A binder for this site on the Eubacteriales NAD(P)H-hydrate epimerase has to satisfy two kinds of chemistry at once. The helices and loops here present a tyrosine ring and other nonpolar groups among lysines and acidic residues, and covering the former must not strand the latter without water or a partner. The variants below, all of a nanobody, were judged from computed structures and outcomes, and no affinity was measured.

Target sequence: MELYEKETITCEEMKQLEKMAASKGLSTYEMMENAGTEAAKIILGKCPEAIRNPRAVVFCGKGNNGGDGLVVARKLNEAGWATVVVLVEGNPATEDAKKNYDLIKDKLEILDRREVPASGGFDIVVDAIYGTGFHGELREAGKAAVEAINKMGYQKAIVFAMDIPSGISGDDTGRDEPKNCVTADYTITFHSKKPVHDNPRMTDLIGNVIVVNIGIKEILKETNYE

Starting nanobody: QVQLQESGGGLVQPGGSLRLSCAASGFTLGSYTMSWVRQAPGEGREWVSAIDSRTDDTYYADSVKGRFTIARDNVKNTLYLLMDSLKSDDTAVYYCARFSKPGRPGDYYDIWGQGTQVTVSS

In silico complex, binder last:
């Protein structure tokens, strides 16, 4: 079975697939656009009809998981949702994330980590802080953002985690008690599951796992045939 | 068989204190994230406080932070809300509730108590 066909892959294997897809013409920028577009479709579809004017907040890390979040924020705003972005660890650090930040920086309300909203006025919260690249423990800004996200979830917000709930490792198959992690209602992961998504001890943190296609399977299948 | 029963409400003057209790039966309270939620007359429900099952971290609405304390006694299988410096705005029916995942609006909590009335009046 080819790597791109596996239903569960490690975080390192996902990184390999992204490199392979980029080498075959599916740029990392296109993958980010696809990830955020497909995630936004899921988020829009999961919002209950009873919420007439949804308010969303997207917590973005400075890496590519944050870049995916910036695409989500743009798509939710284009759908008419009042959407706020929180830059948890400052301005985007990667080329693709910077491009996506530039598309929205003059259109959306952008808050820094110290301006995390105090009120529970949000209906939708998106955790786009850390994904497959997360190791170790949260730094202070990440810890504060996770606490804010969980508070919003306990109040009323539906919590979506991009790729992996922030604070846990994507390869974790045996960790019993993670500290300082997001408790999600839905986790939207890209291309394939990671080992943590099938860990029964993490079910209450991860919520419902939804795998979305970002074009990797198609580009790698197409070029293998040729 | 799975039940939550609140007690400890009553009439108190502004600046006073109360301790609410929530006895759980039919399940182990410490295995679940638990919340206090209140409803003032003519208002929707307002989340007040939660205690996380995994970390024992406590969370508070901004309106009560620094005045209320949530606590859990696993031996008695009972949740508490210690309310200090009470204000007229705290007048409400107070419910304890067991958190469920994944949530839907209106379905975040799968088990509710009957509620206990707190009235803050001069």
């Amino acid at each position: 079975m080819e790597l791109y066909e596996k239903e569960t892959i490690t975080c390192e294997e996902m990184k390999q697939l992204e490199k392979m897809a980029a080498s075959k013409g599916l740029s990392t920028y296109e993958m980010m656009e696809n990830a955020g577009t497909e995630a936004a479709k899921i988020i829009l579809g999961k919002c209950p009809e009873a919420i007439r004017n949804p308010r969303a907040v997207v917590f973005c890390g400075k890496g590519n998981n944050g870049g995916d979040g910036l695409v989500v924020a743009r798509k939710l705003n284009e759908a008419g949702w009042a959407t706020v972005v929180v830059l948890v660890e400052g301005n985007p650090a990667t080329e693709d994330a910077k491009k996506n930040y530039d598309l929205i920086k003059d259109k959306l309300e952008i808050l820094d980590r110290r301006e995390v909203p105090a009120s529970g006025g949000f209906d939708i919260v998106v955790d786009a802080i850390y994904g497959t690249g997360f190791h170790g423990e949260l730094r202070e800004a990440g810890k504060a953002a996770v606490e804010a996200i969980n508070k919003m979830g306990y109040q009323k917000a539906i919590v979506f985690a991009m790729d992996i709930p922030s604070g846990i490792s994507g390869d974790d198959t045996g960790r019993d008690e993670p500290k300082n992690c997001v408790t999600a209602d839905y986790t939207i992961t890209f291309h394939s599951k990671k080992p943590v998504h099938d860990n029964p001890r993490m079910t209450d943190l991860i919520g419902n796992v939804i795998v979305v296609n970002i074009g990797i399977k198609e580009i790698l299948k197409e070029t293998n045939y040729e | 068989q799975v039940q939550l029963q609140e007690s400890g409400g009553g009439l108190v003057q502004p600046g006073g204190s109360l301790r609410l209790s929530c006895a759980a039966s039919g399940f182990t309270l410490g295995s679940y994230t638990m919340s206090w939620v209140r409803q003032a007359p003519g208002e929707g429900r307002e989340w007040v406080s939660a205690i996380d099952s995994r970390t024992d971290d406590t969370y508070y609405a901004d309106s009560v932070k620094g005045r209320f304390t949530i606590a859990r006694d696993n031996v008695k299988n009972t949740l508490y809300l210690l309310m200090d410096s009470l204000k007229s705005d705290d007048t409400a029916v107070y419910y304890c509730a067991r958190f469920s995942k994944p949530g839907r609006p209106g379905d975040y909590y799968d088990i509710w108590g009957q509620g206990t009335q707190v009235t803050v009046s001069s």

Numbering is sequential along each chain and follows no antibody scheme. In the starting model, the binder's T33, W47, A50, Y59 and F99 surrounded target Y154, while its D52 and Y109 made hydrogen bonds to that residue. Target K151 formed a salt bridge with binder D62 and a hydrogen bond with the backbone of binder Y60.

## Trial 1: T55S

With T55S in CDR2, the modelled interface improved greatly, and the mutation was kept. Threonine had only grazed target P178, whereas serine rested against K179. Elsewhere, binder Y108 gained a hydrogen bond to the backbone of target A157, and binder D57 came near the like charge of target E147. Removing threonine's methyl group may have let the loop settle more closely.

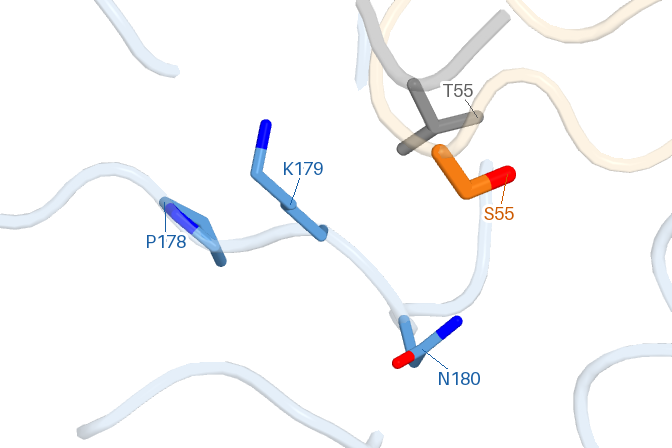
T55S beside target P178, K179 and N180, with the old side chain gray, the new one orange and target residues blue. These views use one predicted model apiece and draw its polar contacts as dashes; a bond that most other predictions lack is treated as absent in the text.

## Trial 2: R54F

The CDR2 mutation R54F scored far below the best design so far. Arginine had formed a salt bridge with target D204, hydrogen-bonded to the R201 backbone and lain against L205. Phenylalanine touched target E177, P178, R201, M202 and L205, but this broader packing apparently could not replace the polar bonds.

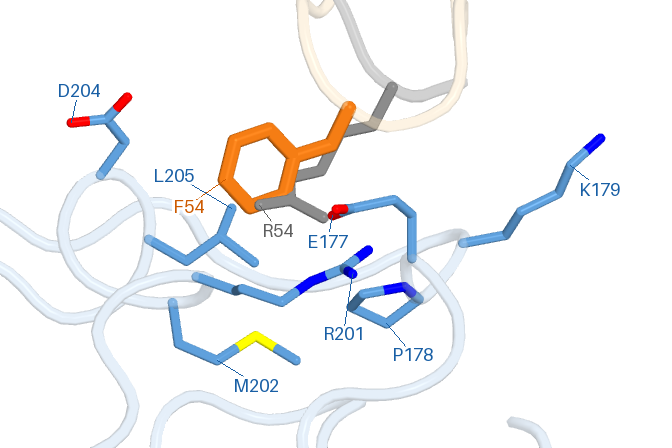
R54F with target E177, P178, R201, M202, D204 and L205.

## Trial 3: A50L

Predicted binding was much weaker with A50L in CDR2. Alanine's methyl group had sat against target Y154, and the leucine variant could not be placed reliably on the target. The larger side chain probably crowded the space that the ring needed.

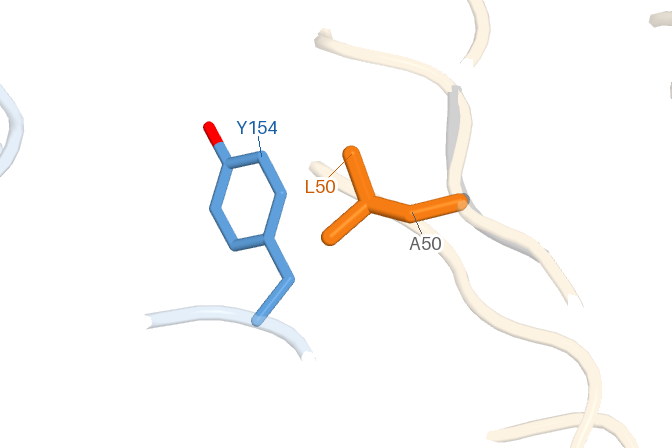
A50L near target Y154, with the variant laid onto the earlier design's pose.

## Trial 4: Y108P

Y108P in CDR3 gave higher predicted affinity and joined T55S in the best design so far. Tyrosine had leaned on target K156 and hydrogen-bonded to the backbone of A157 and I158. Proline merely brushed G153, Y154 and Q155, so the contacts did not explain the gain. Its restricted backbone may have favored a suitable loop shape.

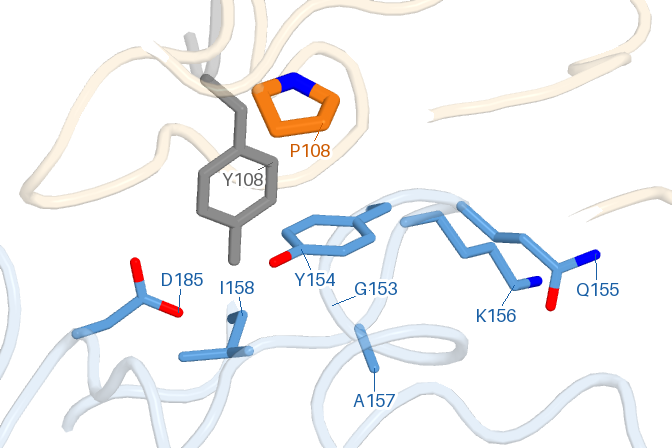
Y108P alongside the target stretch from G153 to I158.

## Trial 5: Y59R

The modelled interface deteriorated sharply with Y59R in CDR2. Tyrosine had lain across E147, K151 and Y154 on a target helix, and the variant yielded no dependable bound arrangement. Although arginine could in principle pair with E147, losing the ring and bringing positive charge near K151 likely cost more.

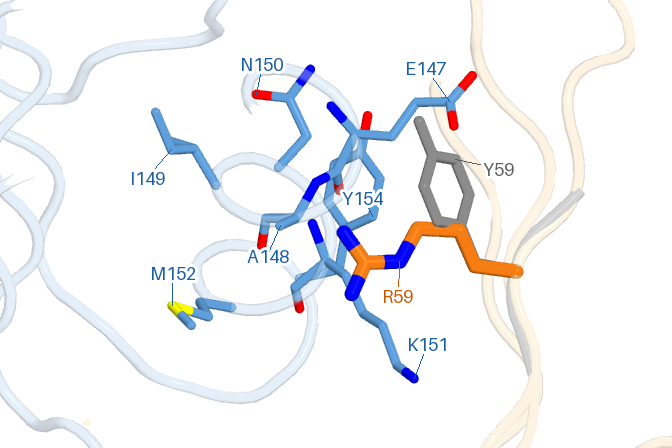
Y59R superimposed on the earlier pose, with target E147, K151 and Y154.

## Trial 6: G106Y

G106Y in CDR3 left predicted binding essentially unchanged and was not retained. Glycine had made no consistent contact, while tyrosine reached P48 in a target loop. Aromatic rings often stack well on proline, but this pairing brought no evident benefit.

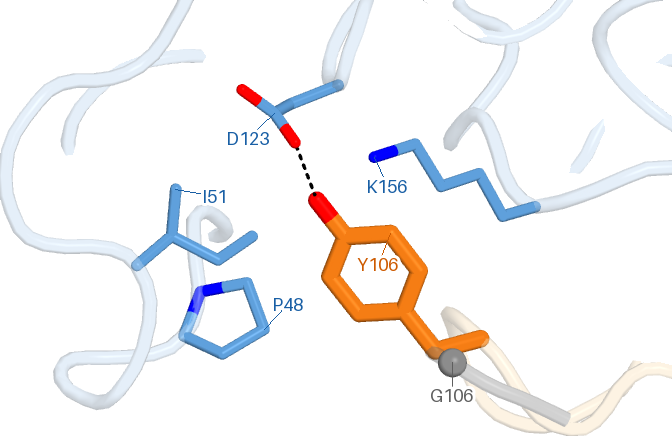
G106Y with target P48, I51, D123 and K156.

## Trial 7: A50P

A50P in CDR2 lowered predicted affinity greatly. Alanine had supported target Y154, but with proline no trustworthy complex emerged. Proline lacks a backbone NH and restricts backbone angles, so it may have distorted the binder beside that tyrosine.

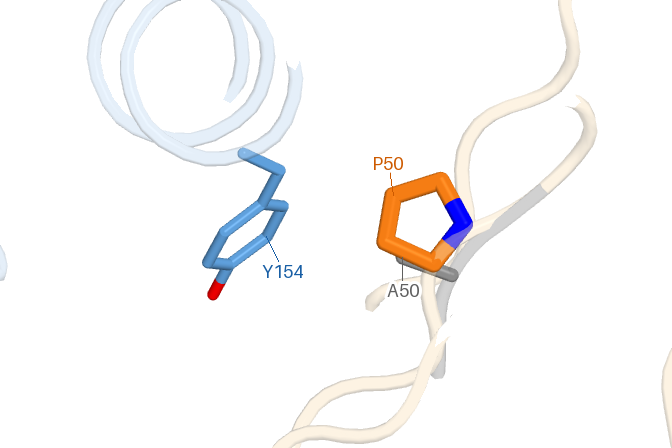
A50P and target Y154, with the variant overlaid on the earlier pose.

## Trial 8: D57T

The CDR2 mutation D57T scored above the best design so far and was carried forward with T55S/Y108P. Aspartate had held a negative charge close to target E147, whereas neutral threonine nestled against that glutamate. Relief of repulsion was the likely cause, though binder K101 also gained contact with target A184.

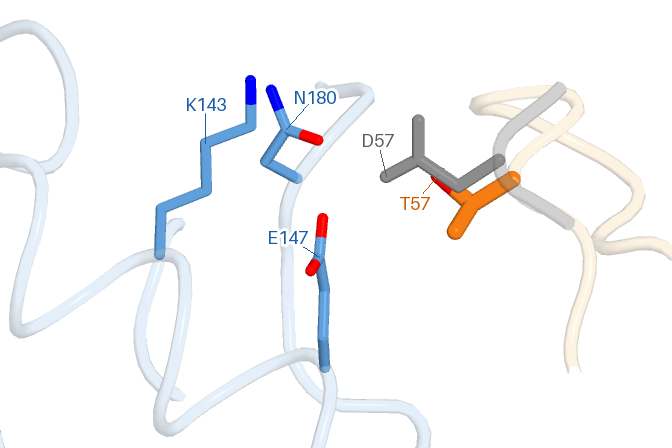
D57T with target K143, E147 and N180.

## Trial 9: Y59L

Predicted binding weakened with Y59L in CDR2. Leucine still met target K151 and Y154 but no longer reached E147, and binder K101 lost contact with target A184. An aliphatic side chain seemed to do only part of the job of the longer, flat tyrosine.

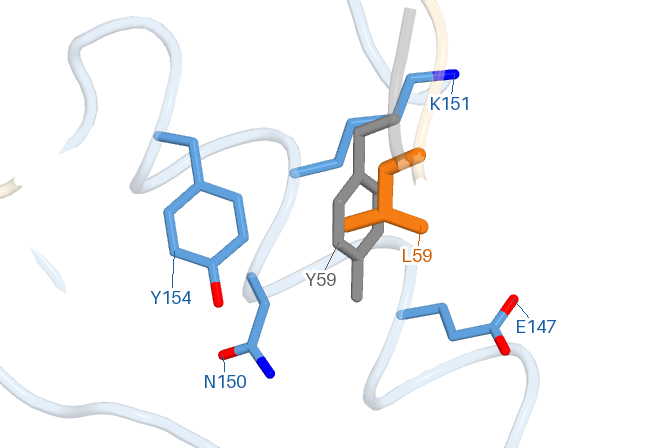
Y59L beside target E147, N150, K151 and Y154.

## Trial 10: R54G

R54G in CDR2 scored below the best design so far. Glycine kept none of arginine's contacts with target R201, D204 and L205. Binder S55 also parted from target K179, and binder P105 from target P48. Together with the phenylalanine result, this suggested that arginine's charge and hydrogen bonding mattered here.

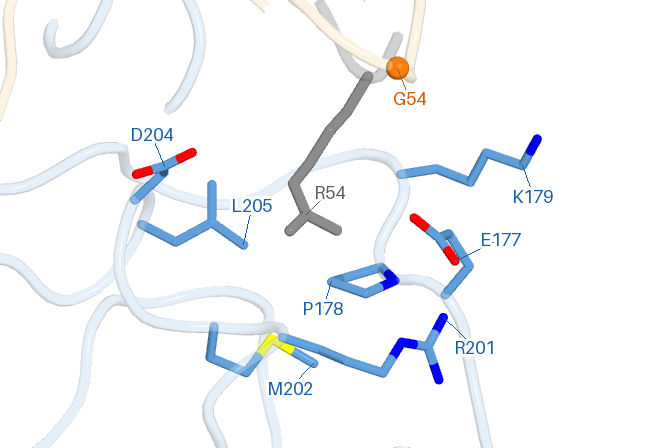
R54G with target K179, R201, D204 and L205.

## Trial 11: K101R

Predicted affinity stayed about level with K101R in CDR3, so lysine remained. Lysine had touched target T183, A184 and D204 and hydrogen-bonded to the D204 backbone. Arginine kept T183 and formed a salt bridge with D185 instead, while binder P105 lost target P48. The gains and losses appeared to cancel.

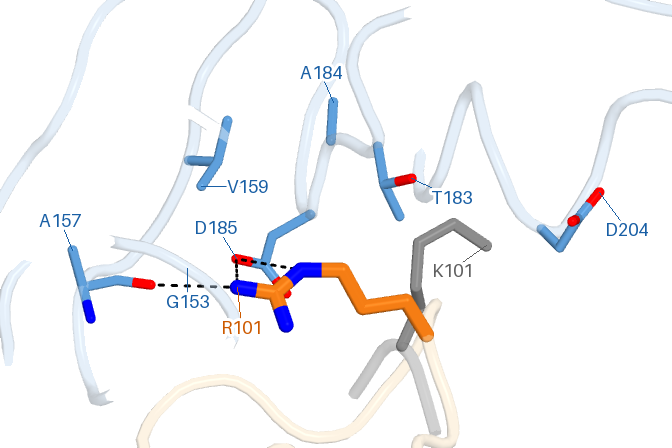
K101R among target T183, A184, D185 and D204.

## Trial 12: S55I

The modelled interface deteriorated with S55I in CDR2. Isoleucine met target K179 as serine had, but binder D52 lost its hydrogen bond to Y154, R54 its salt bridge to D204, and K101 its contact with A184. New packing of binder P102 against target D185 and G207 did not compensate. Like threonine, isoleucine branches close to the backbone, which may have displaced its neighbors.

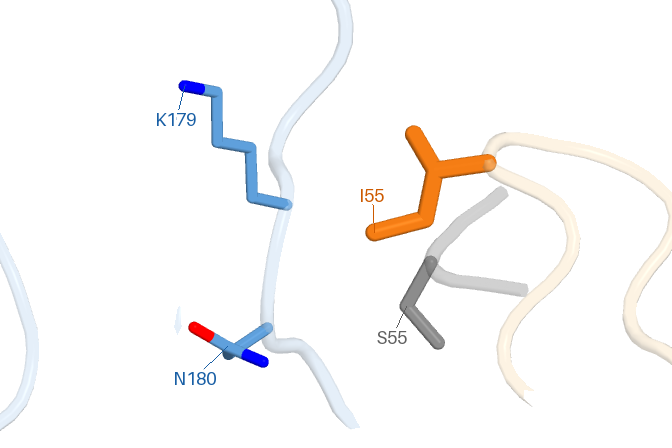
S55I next to target K179 and N180.

## Trial 13: A50N

A50N in CDR2 scored far below the best design so far. Asparagine still touched target Y154, but binder S55 and K101 lost their contacts with target K179 and A184, respectively. A larger, polar amide probably fitted poorly where a methyl group had sufficed.

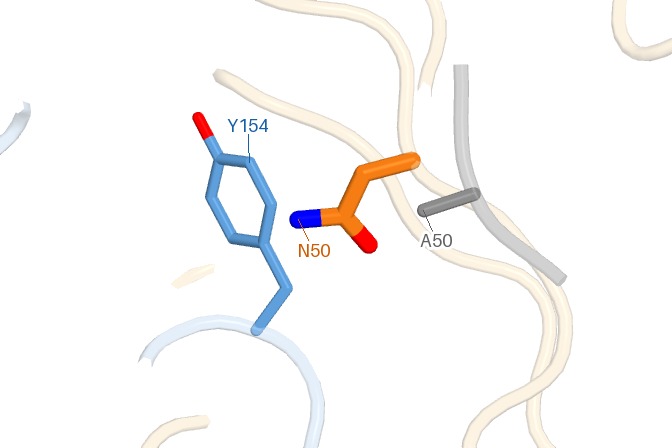
A50N beside target Y154.

## Trial 14: K101T

K101T in CDR3 made little difference to predicted binding and was not adopted. Threonine preserved lysine's contact with target T183 and its hydrogen bond to the D204 backbone, but gave up the packing against A184 and D204. Binder P102 gained contact with target G207. Positive charge therefore seemed dispensable at this position.

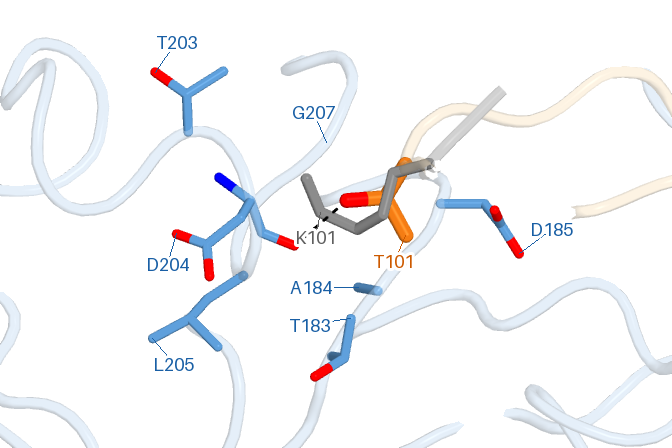
K101T with target T183, A184, D204 and G207.

## Trial 15: Y59D

Predicted affinity was far lower with Y59D in CDR2. Of tyrosine's target partners, aspartate retained only K151, abandoning E147 and Y154. Binder D52 also lost its hydrogen bond to Y154, and binder K101 its contact with A184. A short carboxylate presumably covered the helix poorly and may have been repelled by E147.

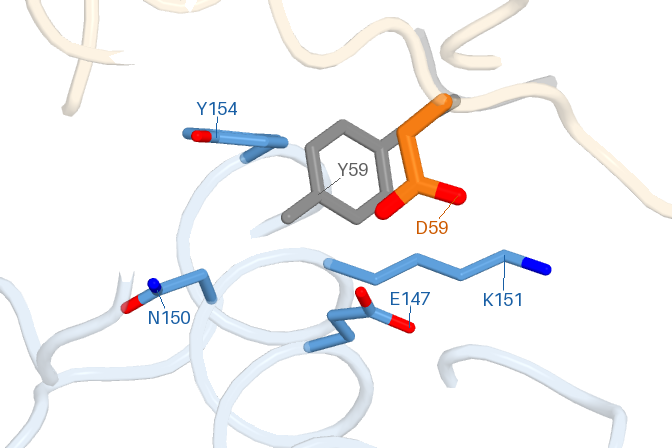
Y59D with target E147, N150, K151 and Y154.

## Trial 16: Y59R

Y59R, this time in a design carrying D57T, again made predicted binding much weaker. Tyrosine had spanned target E147, K151 and Y154, while the arginine variant could not be positioned with confidence. Removing the binder's nearby aspartate evidently did not make arginine acceptable.

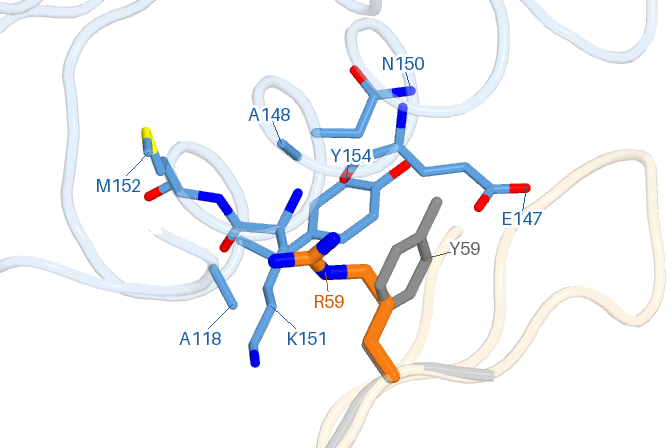
Y59R laid onto the earlier design's pose, near target E147, K151 and Y154.

## Trial 17: P105Y

P105Y in CDR3 scored about the same as the best design so far, and proline stayed. Proline had contacted target P48. Tyrosine added I51, D123, K156 and I158, including a hydrogen bond to D123, while binder K101 lost target A184. The contacts did not make clear why the wider footprint gave no advantage.

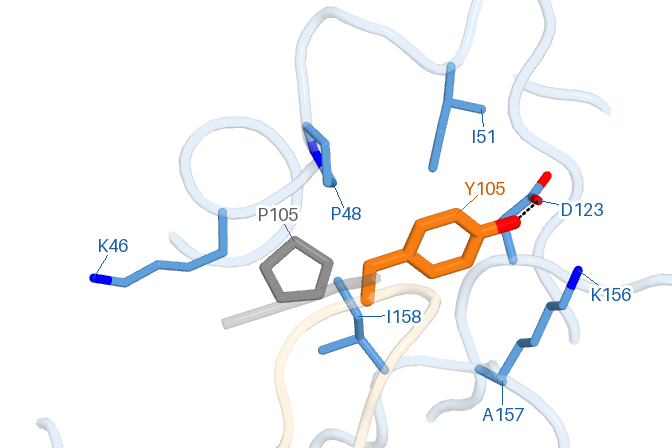
P105Y with target P48, I51, D123, K156 and I158.

## What the target wants

The best design overall carried T55S/D57T/Y108P. It scored far above the start, and its interface was predicted with confidence.

Final nanobody: QVQLQESGGGLVQPGGSLRLSCAASGFTLGSYTMSWVRQAPGEGREWVSAIDSRSDTTYYADSVKGRFTIARDNVKNTLYLLMDSLKSDDTAVYYCARFSKPGRPGDPYDIWGQGTQVTVSS

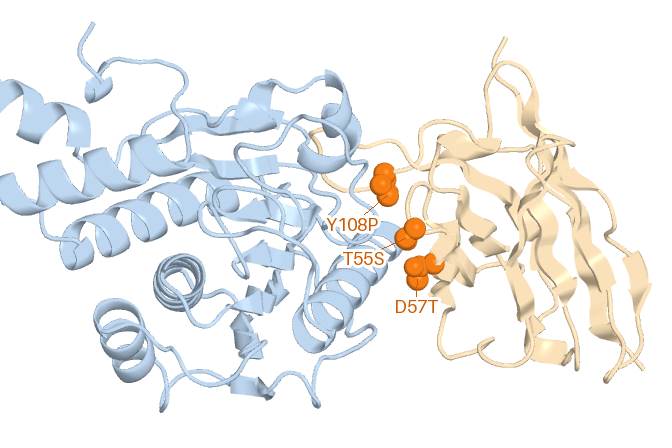
The final complex, with the target pale blue, the binder pale orange and the side chains changed by T55S/D57T/Y108P as orange spheres.

The predictions favored a binder that enclosed target Y154 and engaged K151. Within that core, they preferred a small alanine at binder position 50 over leucine, proline or asparagine, and tyrosine at 59 over leucine and especially over arginine or aspartate. Binder T33, W47, D52, Y60, D62, F99 and Y109 completed the core but were never varied.

Around it, the models favored arginine at binder position 54 to pair with target D204, a small unbranched serine at 55 beside K179, neutral threonine at 57 facing E147, and proline over tyrosine at 108. Positions 101, 105 and 106 tolerated the substitutions tried without benefiting from them. The predictions argued against crowding Y154, placing an acid near E147, or trading the polar bonds of binder R54 for more packing.